Mutating a helical minibinder against bacterial 3-oxoacyl-ACP synthase

The surface this binder covers on bacterial 3-oxoacyl-ACP synthase is mostly helical, with a short stretch of loop, and it mixes aliphatic and aromatic side chains with charged ones, many of them acidic. The binder is a 74-residue minibinder that lays two helices across it. All the structures and outcomes here come from computation, and none from measurement.

The target sequence is: MRGARKRPIHGRLHAAGGRGMTTTTVADVLRRLTVVFTAFERRLEQTPLIRKLTRGRFEMADYHAFLIGLRQQVKDGALWMSRAASNIDEDHLELRSTLMRHAVVEHRDFRLLEADFVAAGGDLETIRNAEKNIGSEALSAWMFHEASKPNPFGLLGAMWIIEGLGSIKACEWGALAQQRLDLPDTAVRFLLYHGENDAEHIGEFEQMLGMVLPSEAVAARIIRTAEVTARLYALQIEEITA

The starting binder is: SDEEEEELLRTVRLFIAKKYRIQTDRLERLKKNGLISKEDGEKMRRNIEKQHRSMKRLHEIFRDLAEERRRARQ

Modelled complex:
Amino acid sequence: MRGARKRPIHGRLHAAGGRGMTTTTVADVLRRLTVVFTAFERRLEQTPLIRKLTRGRFEMADYHAFLIGLRQQVKDGALWMSRAASNIDEDHLELRSTLMRHAVVEHRDFRLLEADFVAAGGDLETIRNAEKNIGSEALSAWMFHEASKPNPFGLLGAMWIIEGLGSIKACEWGALAQQRLDLPDTAVRFLLYHGENDAEHIGEFEQMLGMVLPSEAVAARIIRTAEVTARLYALQIEEITA
Amino acid sequence: SDEEEEELLRTVRLFIAKKYRIQTDRLERLKKNGLISKEDGEKMRRNIEKQHRSMKRLHEIFRDLAEERRRARQ
């Protein structure tokens, strides 16, 4: 049996598929994560808020509720990411460094939601003092629980759902909200401008996956964690009502 | 299945096109309304193009994987 073999595709997405034994490639995991995302997207489209946005009467109160709800969850992102990094062992220092850098880049994103809310006519203290909804509570508990495990590689799947492919829906939703409410660009910065370095995020996910594969056991954890995260994130969105 | 793989490829292509259109429309709006400096506009353009290329690479990966699987089934 040969060890890992490279299939040169531009970039670093291939590890070997072996004869007689299956190795789990980065490309295989990315495909499985994208399948999880499509189910996630279908579920999001069924939530009351998104139905209002796409087919109904989307009002400023709905947008305010959306920003309020998201802010409470987005505030936690850098925190569970930092916790996860602290639990990555010394055999995976490059992954640890990558998670720390992600946390630094993203730790102020909740401030964009606050600024967007104010630009949309909201009161700053209202968004700052709001509580998590049921979905956000459950999602936060799940993320911190997973981040507290030794070598919590499953969180790569959660990160993919929330930050990677999720940014695509955020752009779509931001554009629709802006159109329907005639919002200024300063009121949709989080949704439209989220992940200014999205290209780096995709490449970083490829690299992070490469650091923990070809283990199918790890891949299965990544996929399962993405599935749970997607369901809880959808619950968060479902619980957003004006 | 081949139908599932085709739907995945289509889904990824749609994501790529929607994101690129939204981003380029935003940049043109900022430029038209004088809301972005020339330097910041160029930086934003470069980031949009980087993201577009990376997303297209994702589509290529899935397409190549689908072809690999098809050949393995013969």

Each design is made from the best one so far, the incumbent, and compared with it.

The first design carries L8Y in the binder's first helix, where Leu8 rests against target Thr34. There is reason to expect that this mutation makes binding much weaker. The variant cannot be placed reliably, so its contacts are unknown, but a tyrosine ring may be too bulky to lie against this target helix. Leu8 stays.

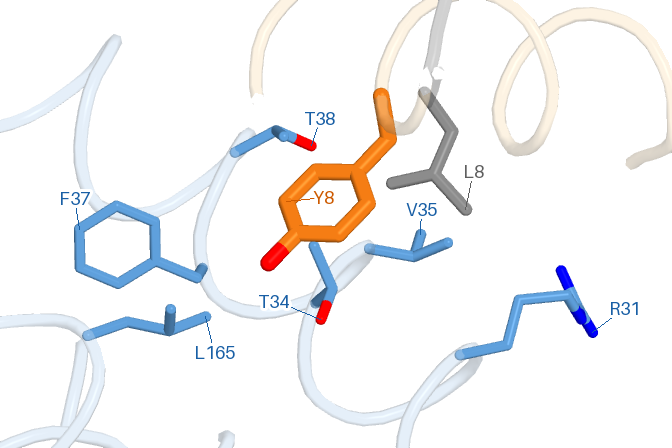
L8Y is laid onto the earlier design's pose near target Thr34, Val35 and Thr38, with the old side chain gray, the new one orange and target residues blue. In every panel, a dashed line is a polar contact in that particular model; some don't hold up in repeat predictions, and the text doesn't count them.

E68Y changes a glutamate near the end of the second helix that has no consistent contact with the target. The prediction is that it weakens binding sharply. No dependable pose emerges, and the contacts do not explain the loss. The starting design remains the incumbent.

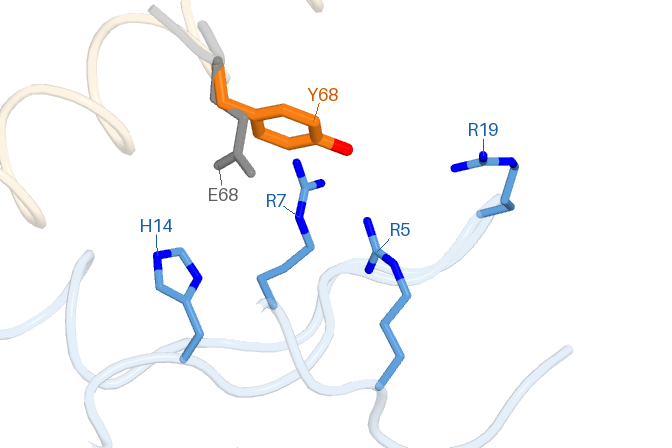
E68Y is laid onto the earlier design's pose, with target Arg5, Arg7, His14 and Arg19 drawn.

K19R replaces a first-helix lysine that lies against target Ile168. With this mutation included, the binder is expected to track the incumbent closely. Arg19 hydrogen bonds to the backbone of target Ser167 and touches Gly195, so one long, positive side chain apparently trades its contacts for others of similar worth. The mutation is not kept.

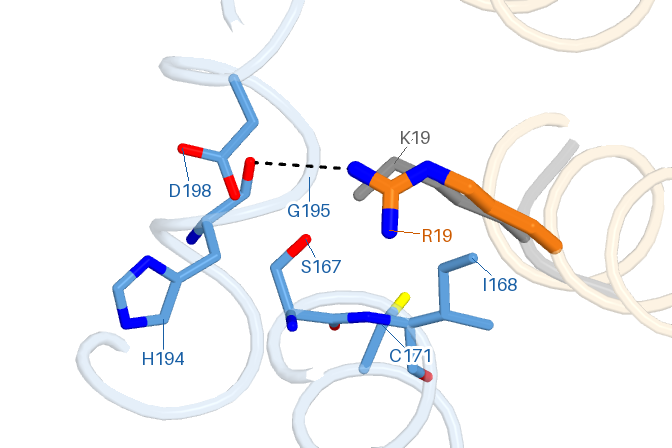
K19R is shown with target Ser167, Ile168, Cys171 and Gly195.

The next design pairs S54I with L65H in the second helix. Ser54 only grazes target Ala199 and Ile202, while Leu65 leans on target Arg31. In the modelling, the pair seems highly unfavorable to binding and leaves the pose uncertain. Isoleucine could crowd a spot suited to a small residue, or histidine could cover the arginine's aliphatic stem poorly. The effects cannot be separated, and both mutations are dropped.

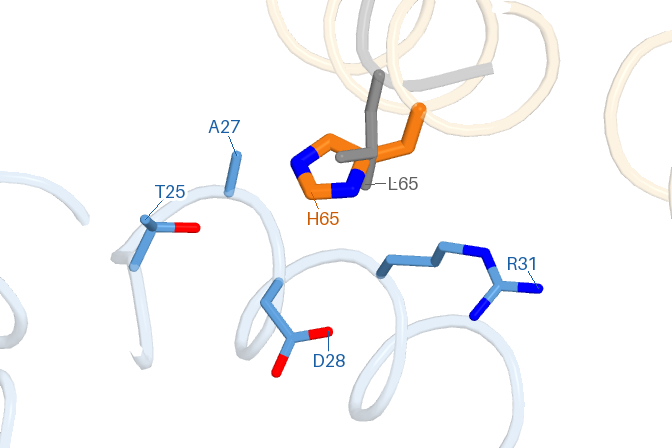
L65H is shown with target Thr25, Ala27, Asp28 and Arg31.

F15D and L30A come together in the first helix, where Phe15 sits against target Phe37 and Ile168, and binder Leu30 meets target Asp185. From what the model says, they likely diminish binding, so neither is kept. There is no trustworthy pose to inspect. Putting a carboxylate against hydrophobic side chains is a plausible cost, though shortening the leucine may also contribute.

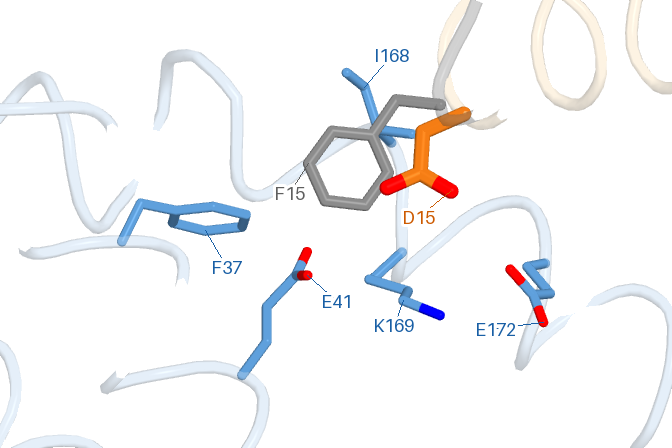
F15D is shown with target Phe37, Glu41, Ile168 and Glu172.

Another design combines K19L and R26Y. In the incumbent, Lys19 touches target Ile168, and Arg26, two turns along the same helix, lies against target Leu192 and Tyr193 and hydrogen bonds to the latter. There is reason to expect much stronger binding from this pair, and the design becomes the incumbent.

Leu19 contacts target Ile168 and Cys171. Tyr26 settles among target Asp185, Val188, Arg189, Leu192 and Tyr193 and hydrogen bonds to the Asp185 backbone. Nearby, binder Gln23 gains a hydrogen bond to the backbone of target Leu192, while binder Arg29 and Leu35 close against target Asp185 and Thr186, respectively. A ring that covers nonpolar surface while anchoring its hydroxyl is an attractive explanation, but the gain belongs to the pair.

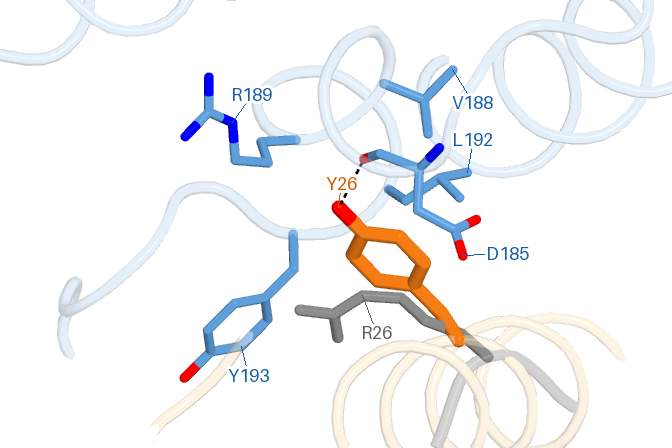
R26Y is shown with target Asp185, Val188, Arg189, Leu192 and Tyr193.

T11V alters a first-helix threonine that just brushes target Thr38. It is predicted to leave binding about as it is. Val11 makes the same marginal contact, probably too slight for a swap of hydroxyl for methyl to matter. Elsewhere, binder Leu8 picks up target Val35, while binder Phe15 and Met55 lose target Glu41 and Leu165, respectively. Thr11 stays.

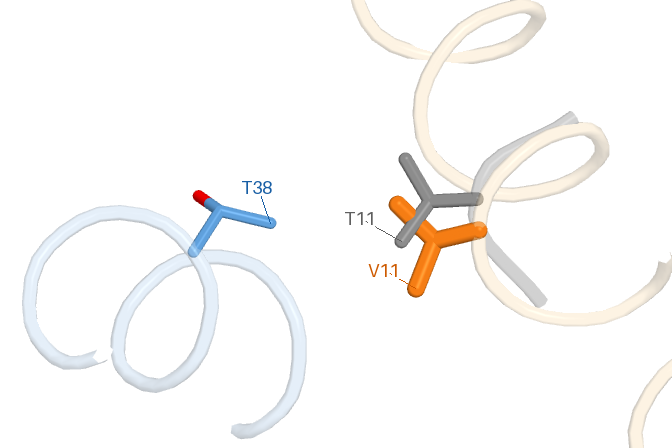
T11V is shown beside target Thr38.

R57H replaces a second-helix arginine that forms a salt bridge with target Glu206. With histidine there, the binder is predicted to keep pace with the incumbent. His57 hydrogen bonds to the same glutamate, which suggests that a polar partner is enough and a full positive charge is optional. The incumbent keeps Arg57.

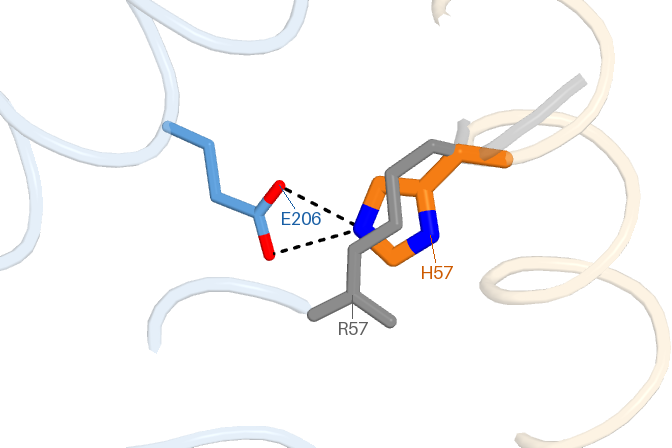
R57H is shown beside target Glu206.

K18L changes a first-helix lysine that lies along target Glu172 and forms a salt bridge with it. Placed in the incumbent, it seems very unfavorable to predicted binding and is discarded. The variant has no reliable pose. Leucine can mimic the lysine's hydrocarbon stem but cannot pair with a carboxylate, so the lost charge is the likely cause.

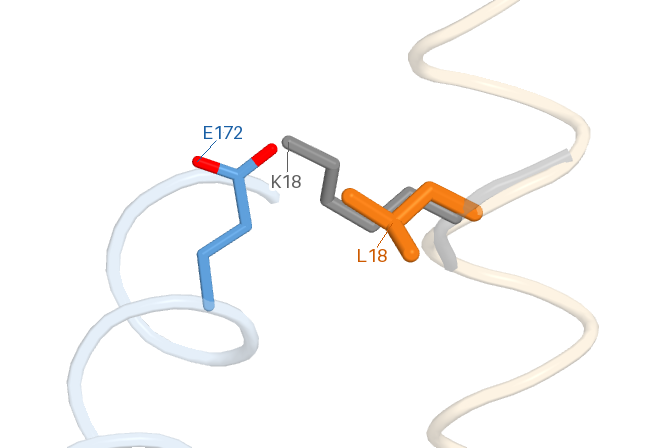
K18L is laid onto the earlier design's pose beside target Glu172.

Next come Y26E and R29N, a helical turn apart. Tyr26 covers the target patch running from Asp185 to Tyr193, while Arg29 hydrogen bonds to target Gln178 and rests on Asp185 in a salt bridge. The model says the pair likely diminishes binding greatly, and it offers no firm placement. Glutamate would bring negative charge toward target Asp185 just as asparagine removes the positive partner, and the ring's packing would go too. Neither is carried forward.

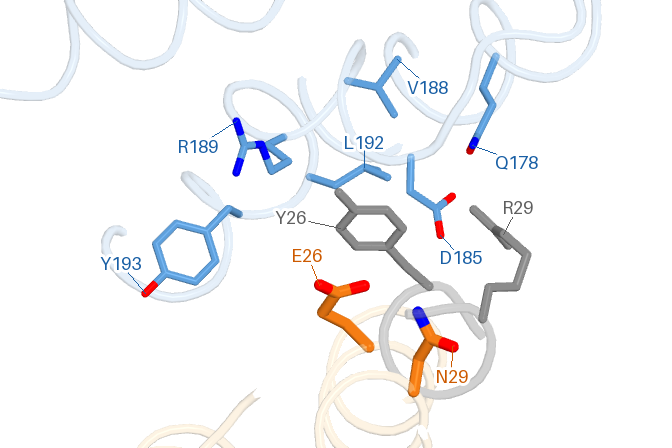
Y26E and R29N are shown with target Gln178, Asp185, Val188, Arg189, Leu192 and Tyr193.

L8D is then combined with R29N. Leu8 touches target Arg31 and Thr34 in this incumbent, and Arg29 engages target Gln178 and Asp185. Much weaker binding is to be expected, and the incumbent stands. Asp8 has no lasting contact, and Asn29 scarcely reaches target Asp185. Binder Phe15, Asn47 and Phe62 also lose their contacts with target Glu41, Ala199 and Leu30, respectively. Losing a nonpolar contact at one end of the helix and a salt bridge at the other may loosen the whole binder, though either mutation could dominate.

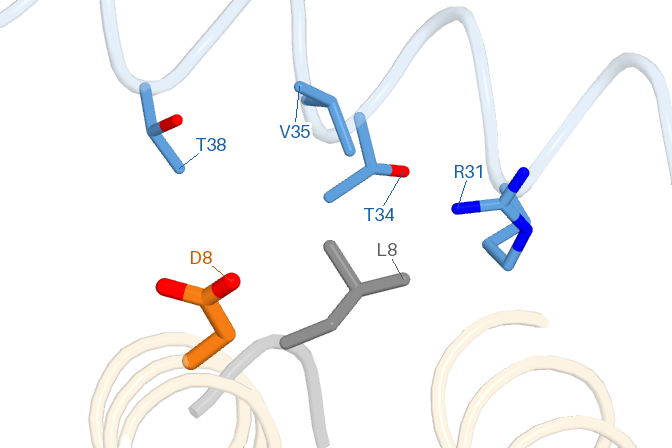
L8D is shown with target Arg31, Thr34, Val35 and Thr38.

Y26Q with L58M involves both helices. Tyr26 holds its patch and its hydrogen bond to the target Asp185 backbone, and Leu58 nestles against target Leu30 and Trp160. This combination is computed to weaken binding severely and is set aside. Gln26 retains only target Leu192, and Met58 only Trp160. Binder Gln23 and Asn47 lose their hydrogen bonds to the target, binder Leu8 leaves target Arg31, and binder Asp40 comes near the like-charged target Glu196. Flexible side chains probably fill these sites less well, but the cost cannot be assigned to either alone.

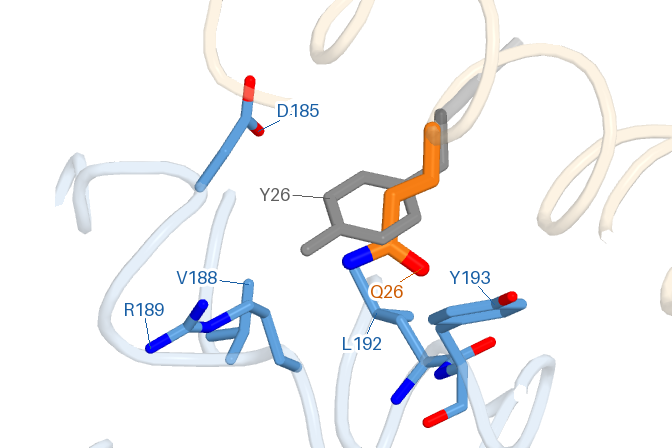
Y26Q is shown with target Asp185, Val188, Arg189, Leu192 and Tyr193.

F15W changes the first-helix ring that now touches target Phe37, Glu41, Leu165 and Ile168. As long as it is included, the binder is predicted to outbind the incumbent, and this design takes over. Trp15 keeps target Phe37 and Ile168 and reaches Thr34 and Thr38. The larger ring presumably covers enough of that target helix to offset some losses, including those between binder Leu19, Ile22 and Lys50 and target Ile168, Glu172 and Glu200, respectively.

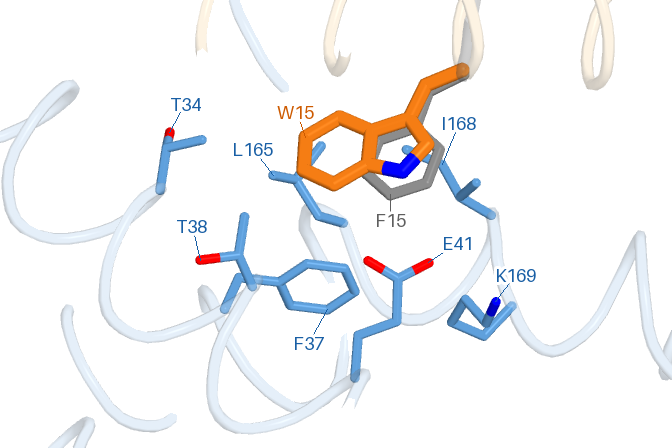
F15W is shown with target Thr34, Phe37, Thr38, Glu41, Leu165 and Ile168.

L19K and F62L are tried together. Leu19 at this point touches only target Cys171, and Phe62 in the second helix lies over target Leu30, Arg31 and Thr34. The pair seems favorable to modelled binding, and both mutations enter the incumbent.

Lys19 contacts target Ser167 and Cys171 and hydrogen bonds to the Ser167 backbone, while Leu62 keeps target Arg31 and Thr34. Binder Trp15 now touches and hydrogen bonds to target Glu41, and binder Leu8 shifts from target Arg31 to Val35. Binder Tyr26 and Arg29 give up packing against target Arg189 and Asp185, respectively. The smaller leucine may let the helices settle differently, or the lysine's hydrogen bond may help; neither is tested alone.

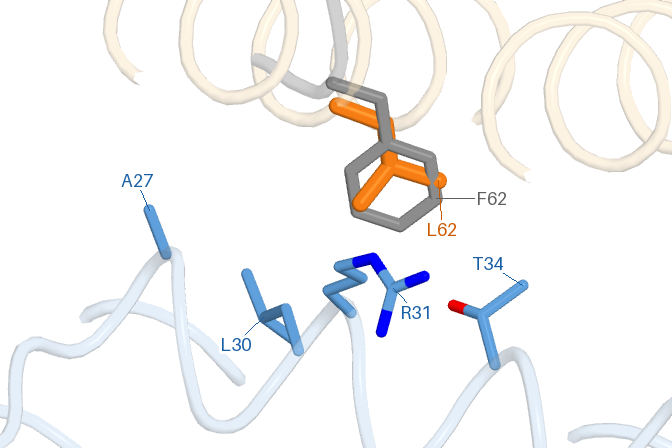
F62L is shown with target Ala27, Leu30, Arg31 and Thr34.

N47A replaces a second-helix asparagine that touches and hydrogen bonds to target Tyr193. From what the model says, it likely has little effect on binding. Ala47 still touches the tyrosine, so the hydrogen bond appears to add little, perhaps because water can substitute for it. Asn47 stays.

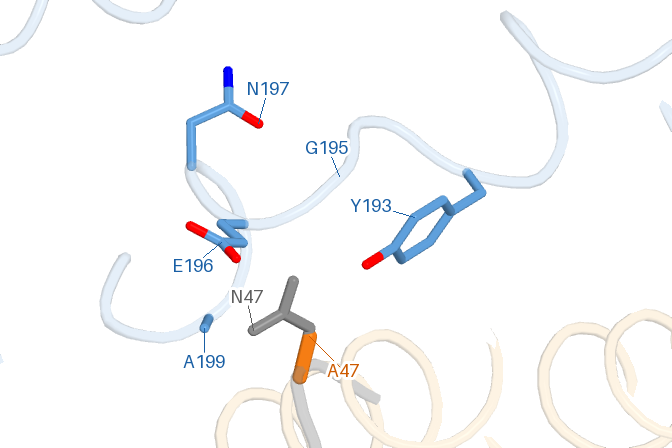
N47A is shown with target Tyr193, Gly195, Glu196, Asn197 and Ala199.

The best design overall differs from the start by F15W, R26Y and F62L, with position 19 back at lysine. It is predicted to bind far better than the start, and its interface is modelled with confidence.

Its sequence is: SDEEEEELLRTVRLWIAKKYRIQTDYLERLKKNGLISKEDGEKMRRNIEKQHRSMKRLHEILRDLAEERRRARQ

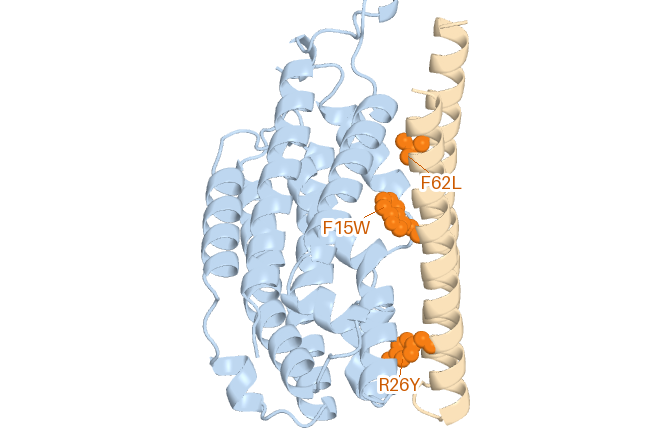
The whole final complex is shown with the target pale blue, the binder pale orange and the side chains changed by F15W, R26Y and F62L as orange spheres.

Against this target, the predictions favor aromatic anchors on the binder's first helix. Tryptophan at 15, over target Phe37 and Ile168, has the cleanest support because it is tested alone. Tyrosine at 26 suits the patch around target Val188, Leu192 and Tyr193, although all its evidence comes from paired mutations. Around these, the favored arrangement has leucine at 8 against target Thr34, lysine at 18 opposite target Glu172 and, less certainly, arginine at 29 opposite target Asp185. On the second helix, it has a small serine at 54 and leucines at 58, 62 and 65 covering target Trp160, Thr34 and Arg31, again on paired evidence.

There is latitude at binder positions 11, 19, 47 and 57, where the single substitutions tried leave predicted binding about the same. The predictions argue against tyrosine at 8 or 68 and leucine at 18, and against combinations that put an acid at 8, 15 or 26, remove the ring at 26, or shorten the arginine at 29.